# Mutating a minibinder against Fluviicola dephospho-CoA kinase

The target is dephospho-CoA kinase from Fluviicola.

Target sequence: MTKVIGITGGIGSGKSVVSKILQLIGYPVYSSDQRAKEIMHEDQKIIQQLTSLFGNQAYLNKELNRPFIASQIFQDDSKRIQMNQIVHPAVRADFKRWTENQVSHLVFQESALLFETGNYKAFDGVILVTASEKVRLERIKLRDNLSEKEIRGRFNSQMLEEEKKKLTPFVIYNNGDVFLVPQILDLLKRI

Starting binder: SFLSKKTKERLSRVKKFIEEGGDSEDFNLEQLQEDFKILLKEKEENKGNKEYPKELIEEFAKLV

Nothing was measured in a lab: the structures are computed, and every effect was judged from a model's assessment of the interface.

## 1. F17M/G22Q/L29Y/V64Q

Predicted affinity fell, and the starting design remained the parent. Binder F17 had rested against target K20, Q23 and L24, while V64 had met target I21, L180 and V181. Neither replacement kept a steady contact. In a different pose, Q22 hydrogen-bonded to target R143 and N174, and Y29 to target S16. These polar links apparently could not make up for the lost packing.

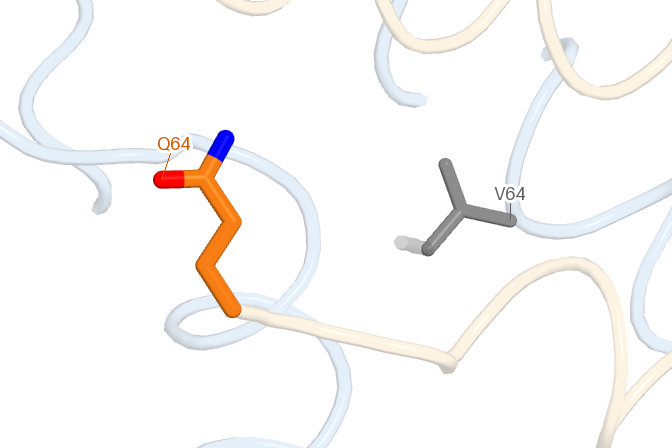
V64Q with the old binder laid onto the new pose, the old side chain gray and the new orange; target residues are blue in close-ups, but none is near enough here. Here and below, any dashes link polar atoms that lie close in one sampled model; a bond that most other predictions lack is treated as absent in the text.

## 2. F17Q/D23T/L32I/L40W

This mutant was predicted to bind far worse and could not be placed reliably. Binder D23, L32 and L40 had only grazed the target, so trading the well-packed F17 ring for a polar amide is a natural suspect. The bulky tryptophan may also have contributed.

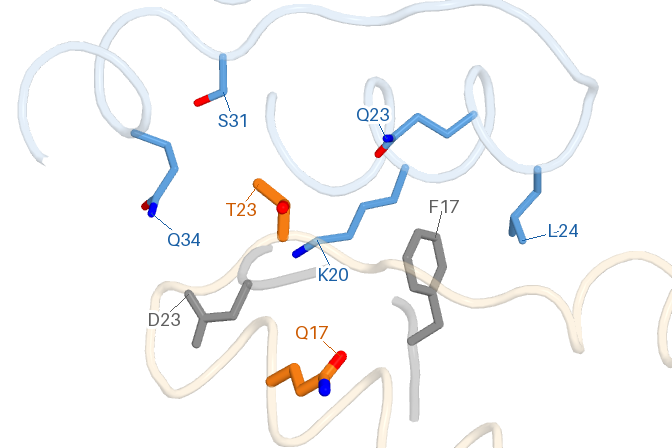
F17Q/D23T laid onto the earlier pose, with target K20, Q23, L24, S31 and Q34.

## 3. K62I

Predicted affinity rose, making this the new parent. The lysine, in the binder's C-terminal tail, had no steady partner, whereas isoleucine brushed target F179. A nonpolar side chain plausibly suits that aromatic neighbor, though so light a contact is a thin explanation. The gain came despite losing the backbone hydrogen bond between binder V64 and target L180.

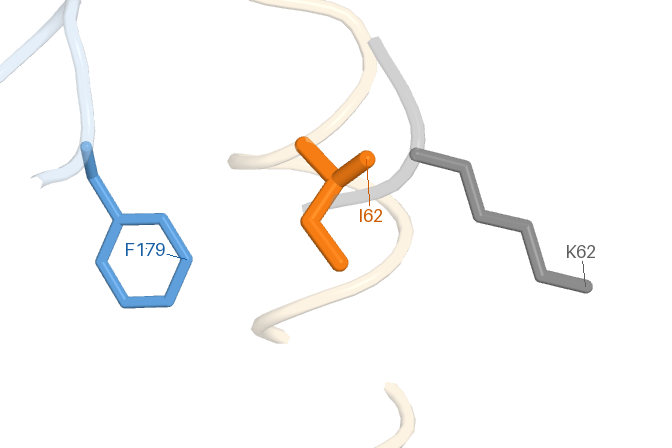
K62I beside target F179.

## 4. K43M

Predicted affinity was essentially unchanged, and the parent was kept. On the binder's second helix, K43 had just reached target P182. Methionine made no lasting contact, so removing the charge seemed to gain nothing in this setting.

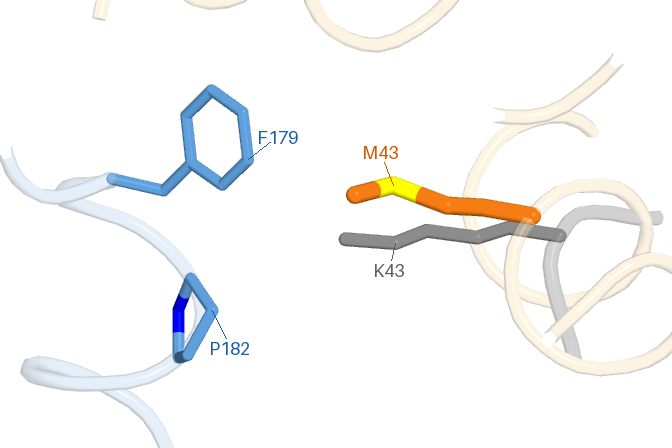
K43M with target F179 and P182.

## 5. F17P

The mutation was computed to be strongly unfavorable, leaving no trustworthy pose. Proline removed the ring that had covered target K20, Q23 and L24. It also lacks a backbone NH and tends to disrupt helices, so damage to the binder's first helix may have compounded the loss.

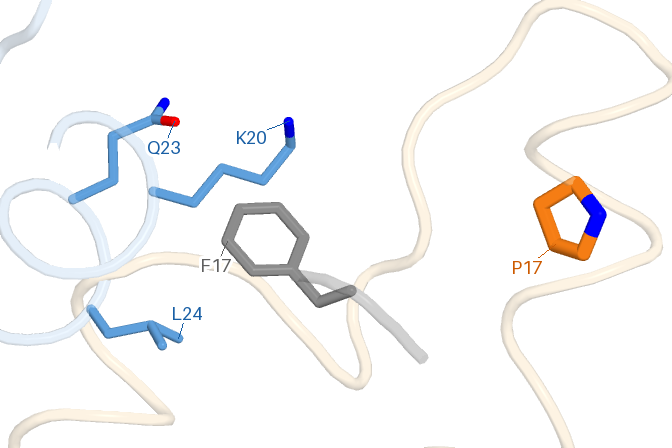
F17P laid onto the earlier pose, with target K20, Q23 and L24.

## 6. I18V/L32Y/F36I/V64T

Predicted affinity fell sharply, and the binding mode became uncertain. Binder I18 had lain against target V17 and L24, F36 against target L24, I25 and V181, and V64 against target I21. All three became smaller or more polar, while the marginal L32 grew. Thinner hydrophobic coverage is a likely cause, but no single mutation can be blamed.

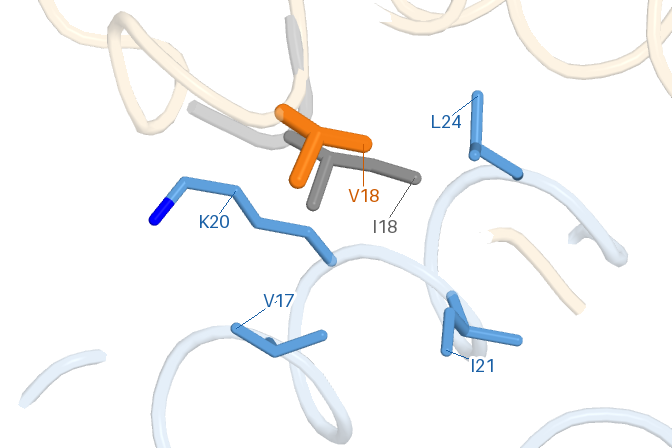
I18V laid onto the earlier pose, with target V17, K20, I21 and L24.

## 7. I18L/F36I/A61D/I62E

The binder was predicted to bind much worse, with no dependable placement. Two nonpolar tail residues next to target F179 became acids, which are costly to bury. Meanwhile I18L altered the shape facing target V17 and L24, and F36I again removed a central ring. Any of these could have mattered.

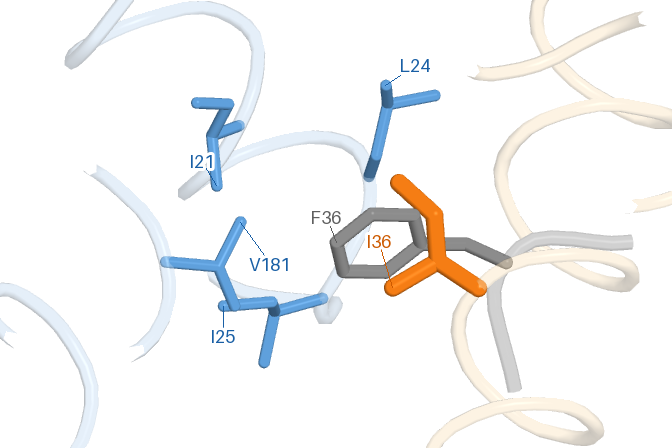
F36I with target I21, L24, I25 and V181.

## 8. V64I

The computed effect was neutral, so the parent stayed. The binder's terminal valine had leaned on target I21, while isoleucine lightly touched target F179, V181 and P182. One nonpolar contact seems to have been exchanged for several glancing ones.

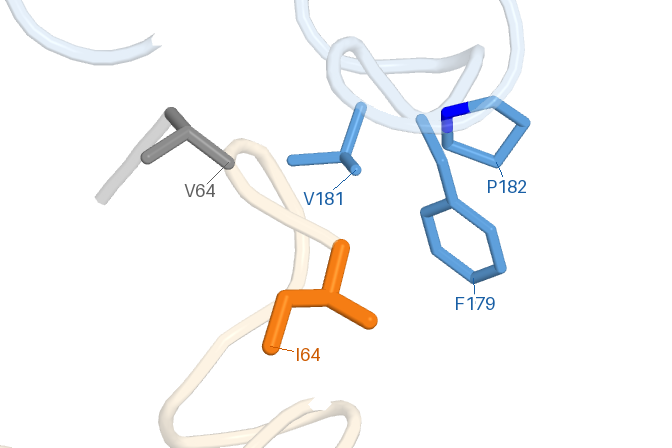
V64I with the old binder laid onto the new pose, near target F179, V181 and P182.

## 9. P53H/I57E/L63H/V64L

This set was computed to be favorable and became the parent. On the binder's third helix, E57 lay against target F179, where I57 had made no steady contact; glutamate's methylene groups can pack despite its charged tip. Binder L64 settled on target V181 instead of I21, and H63 skimmed target L180 and V181 instead of V17. Position 53 stayed out of contact. Better coverage around target F179 and V181 may explain the gain, but the credit belongs to the set.

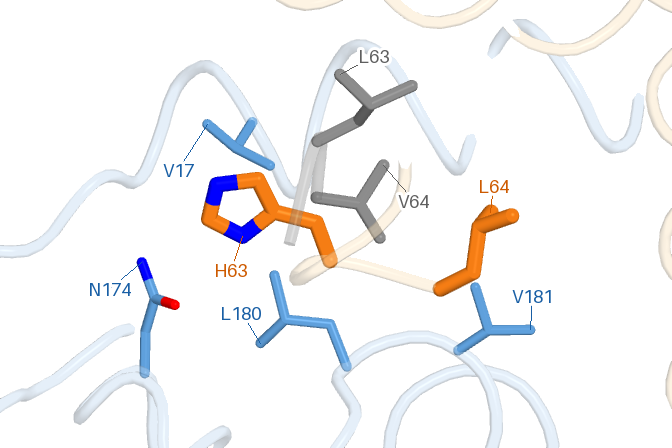
V64L/L63H with the old binder laid onto the new pose, near target V17, N174, L180 and V181.

## 10. D23E/L40G/E57D/L64E

Predicted affinity fell steeply, and no convincing complex emerged. Binder L40 and L64 had both sat against target V181. Glycine removed one side chain and probably weakened the second helix, while glutamate put a charge in place of the other. E57D also shortened the reach toward target F179. Binder D23 had no steady contact to lose.

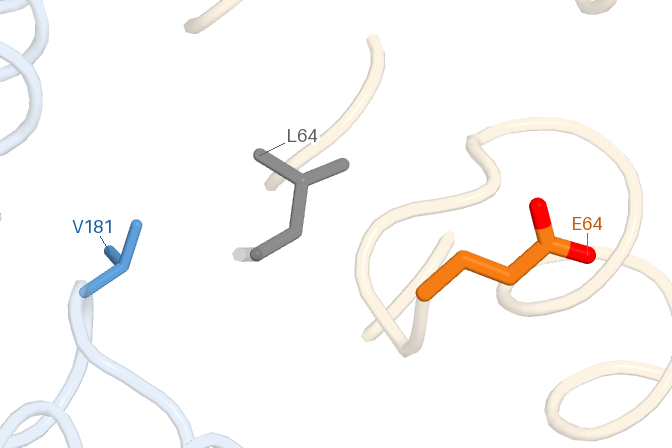
L64E laid onto the earlier pose, with target V181.

## 11. F17W/G21M/L40I/L64F

The combination was computed to be highly unfavorable, and its pose was unreliable. Binder G21, in the loop after the first helix, had made a backbone hydrogen bond to target K20, and a side chain there may disturb the turn. Positions 17 and 64 also grew, and the branching changed at 40, beside target V181. All four replacements were hydrophobic, which suggests that shape matters too.

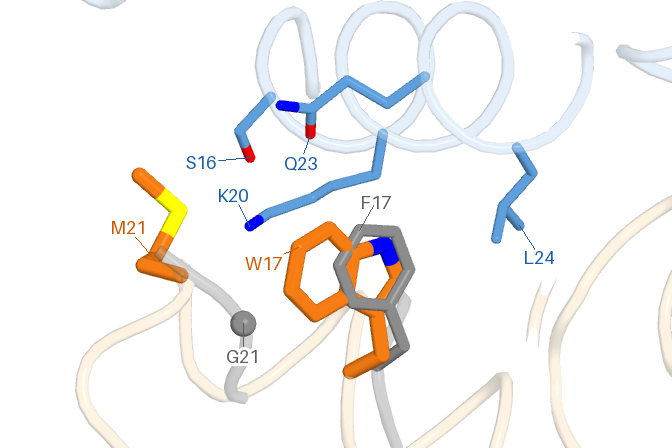
F17W/G21M with target S16, K20, Q23 and L24.

## 12. F17S/G21D/Q33H/K43F

Binding was predicted to be far worse, again without a credible pose. Serine removed the ring at 17, and aspartate replaced the loop glycine. Binder Q33 had hydrogen-bonded to the backbone of target Q23 while resting on target L24, a geometry histidine may not reproduce. Any benefit from phenylalanine at 43, near target F179, could not be separated out.

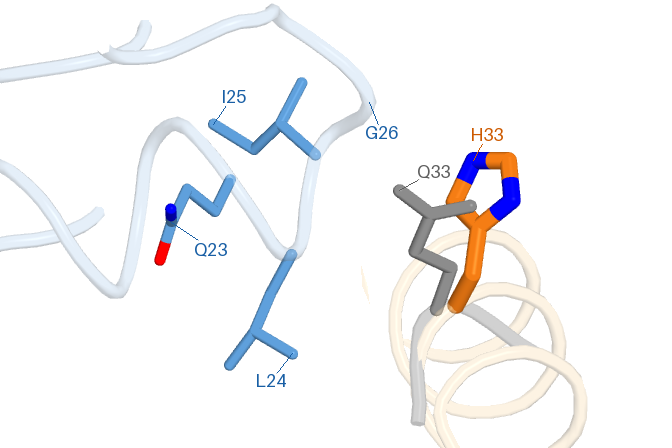
Q33H with target Q23, L24, I25 and G26.

## 13. N28D

Predicted affinity held steady, and the parent was retained. This binder loop position had no regular target contact as either amide or acid, consistent with the added charge making little difference.

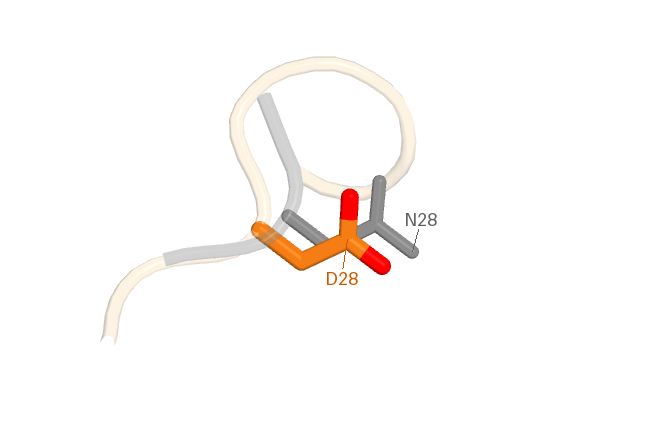
N28D, with no target residue near enough to draw.

## 14. I62V

The mutant was predicted to bind about as well as the parent, which was kept. By now binder I62 had no steady target contact, and valine made none either, so the missing carbon apparently cost little.

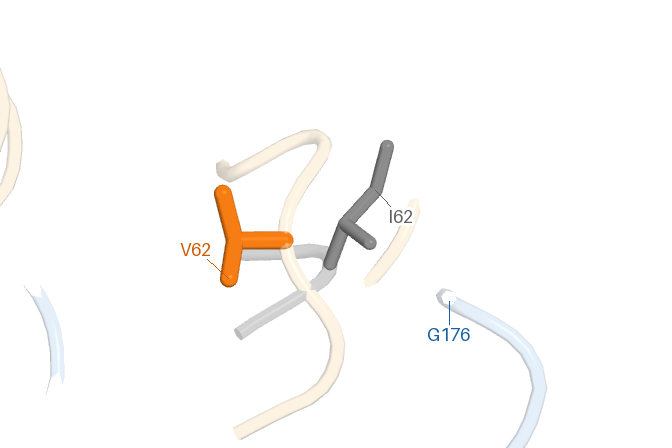
I62V near target G176.

## 15. K43M

On this parent, predicted affinity rose, and the mutation was carried forward. Lysine had grazed target F179, and methionine lightly touched both F179 and V181. Elsewhere, binder F60 came to rest on those same two residues and I62 on target V17, although F17 lost its contact with target Q23. The same mutation had been neutral in mutant 4, so its benefit seems to depend on the C-terminal changes from mutant 9, which may have let a nonpolar cluster form.

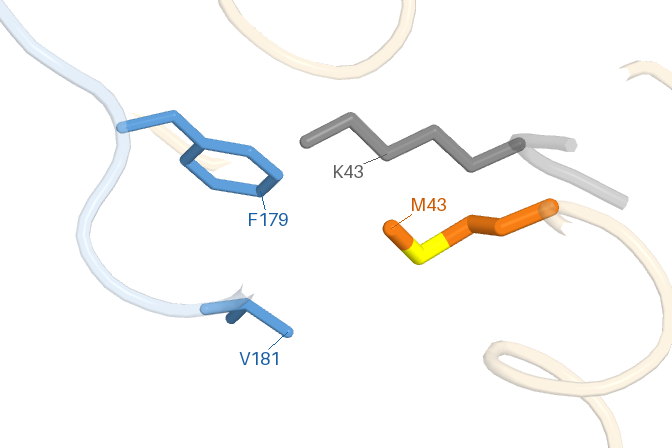
K43M with target F179 and V181.

## 16. F17R/I18M/M43Y/F60V

Predicted affinity dropped a long way, and the pose shifted. Binder R17 hydrogen-bonded to target K20 and Q23, but brought a positive charge close to that lysine and lacked the old contact with target L24. M18 met target K20, I21 and L24, giving up V17. Neither Y43 nor V60 held on to target F179 or V181, and binder G21 lost its hydrogen bond. Charge repulsion and the broken cluster probably outweighed the new contacts.

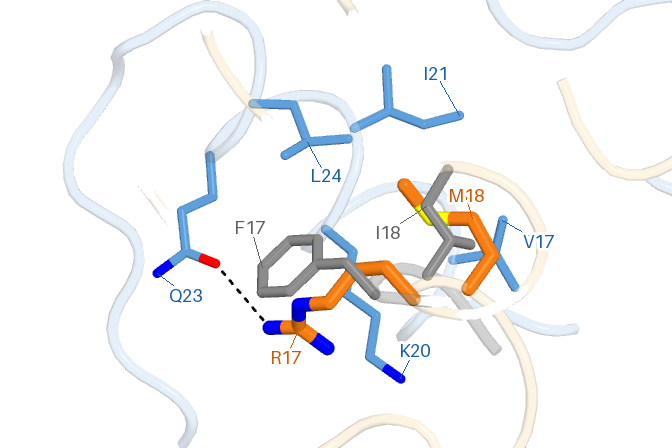
I18M/F17R with target V17, K20, I21, Q23 and L24.

## 17. F36W

This substitution was computed to be very unfavorable. Tryptophan touched the same target residues as phenylalanine: I21, L24, I25 and V181. However, binder E57 and F60 both lost target F179, while H63 gained target G176. The larger ring may have pushed the third helix away from its contacts.

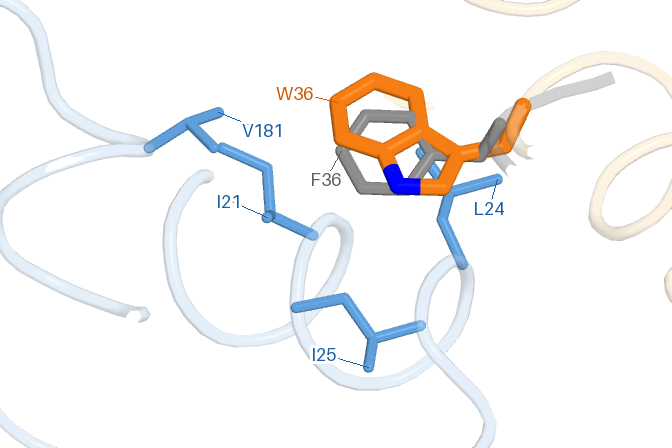
F36W with target I21, L24, I25 and V181.

## The resulting design

Mutant 15 was the best overall, carrying K43M/P53H/I57E/K62I/L63H/V64L. It was predicted to bind far better than the starting design, with a confidently modelled interface.

Final binder: SFLSKKTKERLSRVKKFIEEGGDSEDFNLEQLQEDFKILLKEMEENKGNKEYHKELEEEFAIHL

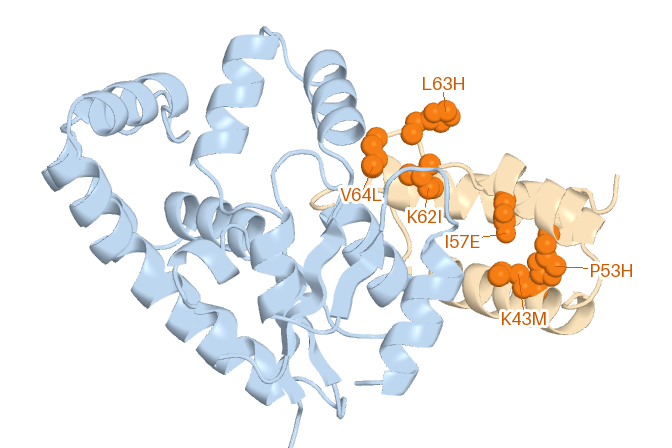
The final complex, with the target pale blue, the binder pale orange and side chains that differ from the start as orange spheres.

## What this target wants from a binder

The predictions favor well-fitted hydrophobic coverage of target V17, I21, L24, I25, F179 and V181. Binder F36 sits at the center, where even tryptophan was a poor substitute. F17 covers target K20 and L24, and I18 covers target V17 and L24. Along the edge, binder G21 and Q33 supply hydrogen bonds to target K20 and the backbone of target Q23. Every mutant that changed one of these five binder positions was predicted to bind worse, though only 17 and 36 were changed alone.

Around target F179 and V181, the predictions favor binder F60 supported by M43, with the long side chain of E57 against F179. In the binder's tail, aliphatic residues suit 62 and 64, which ended up against target V17, with L64 also meeting target R139.

The predictions argue against proline in the first helix and extra bulk at 36. Less certainly, since these came in combinations, they disfavor shrinking the hydrophobic anchors, putting acids in the tail, or placing a positive charge beside target K20.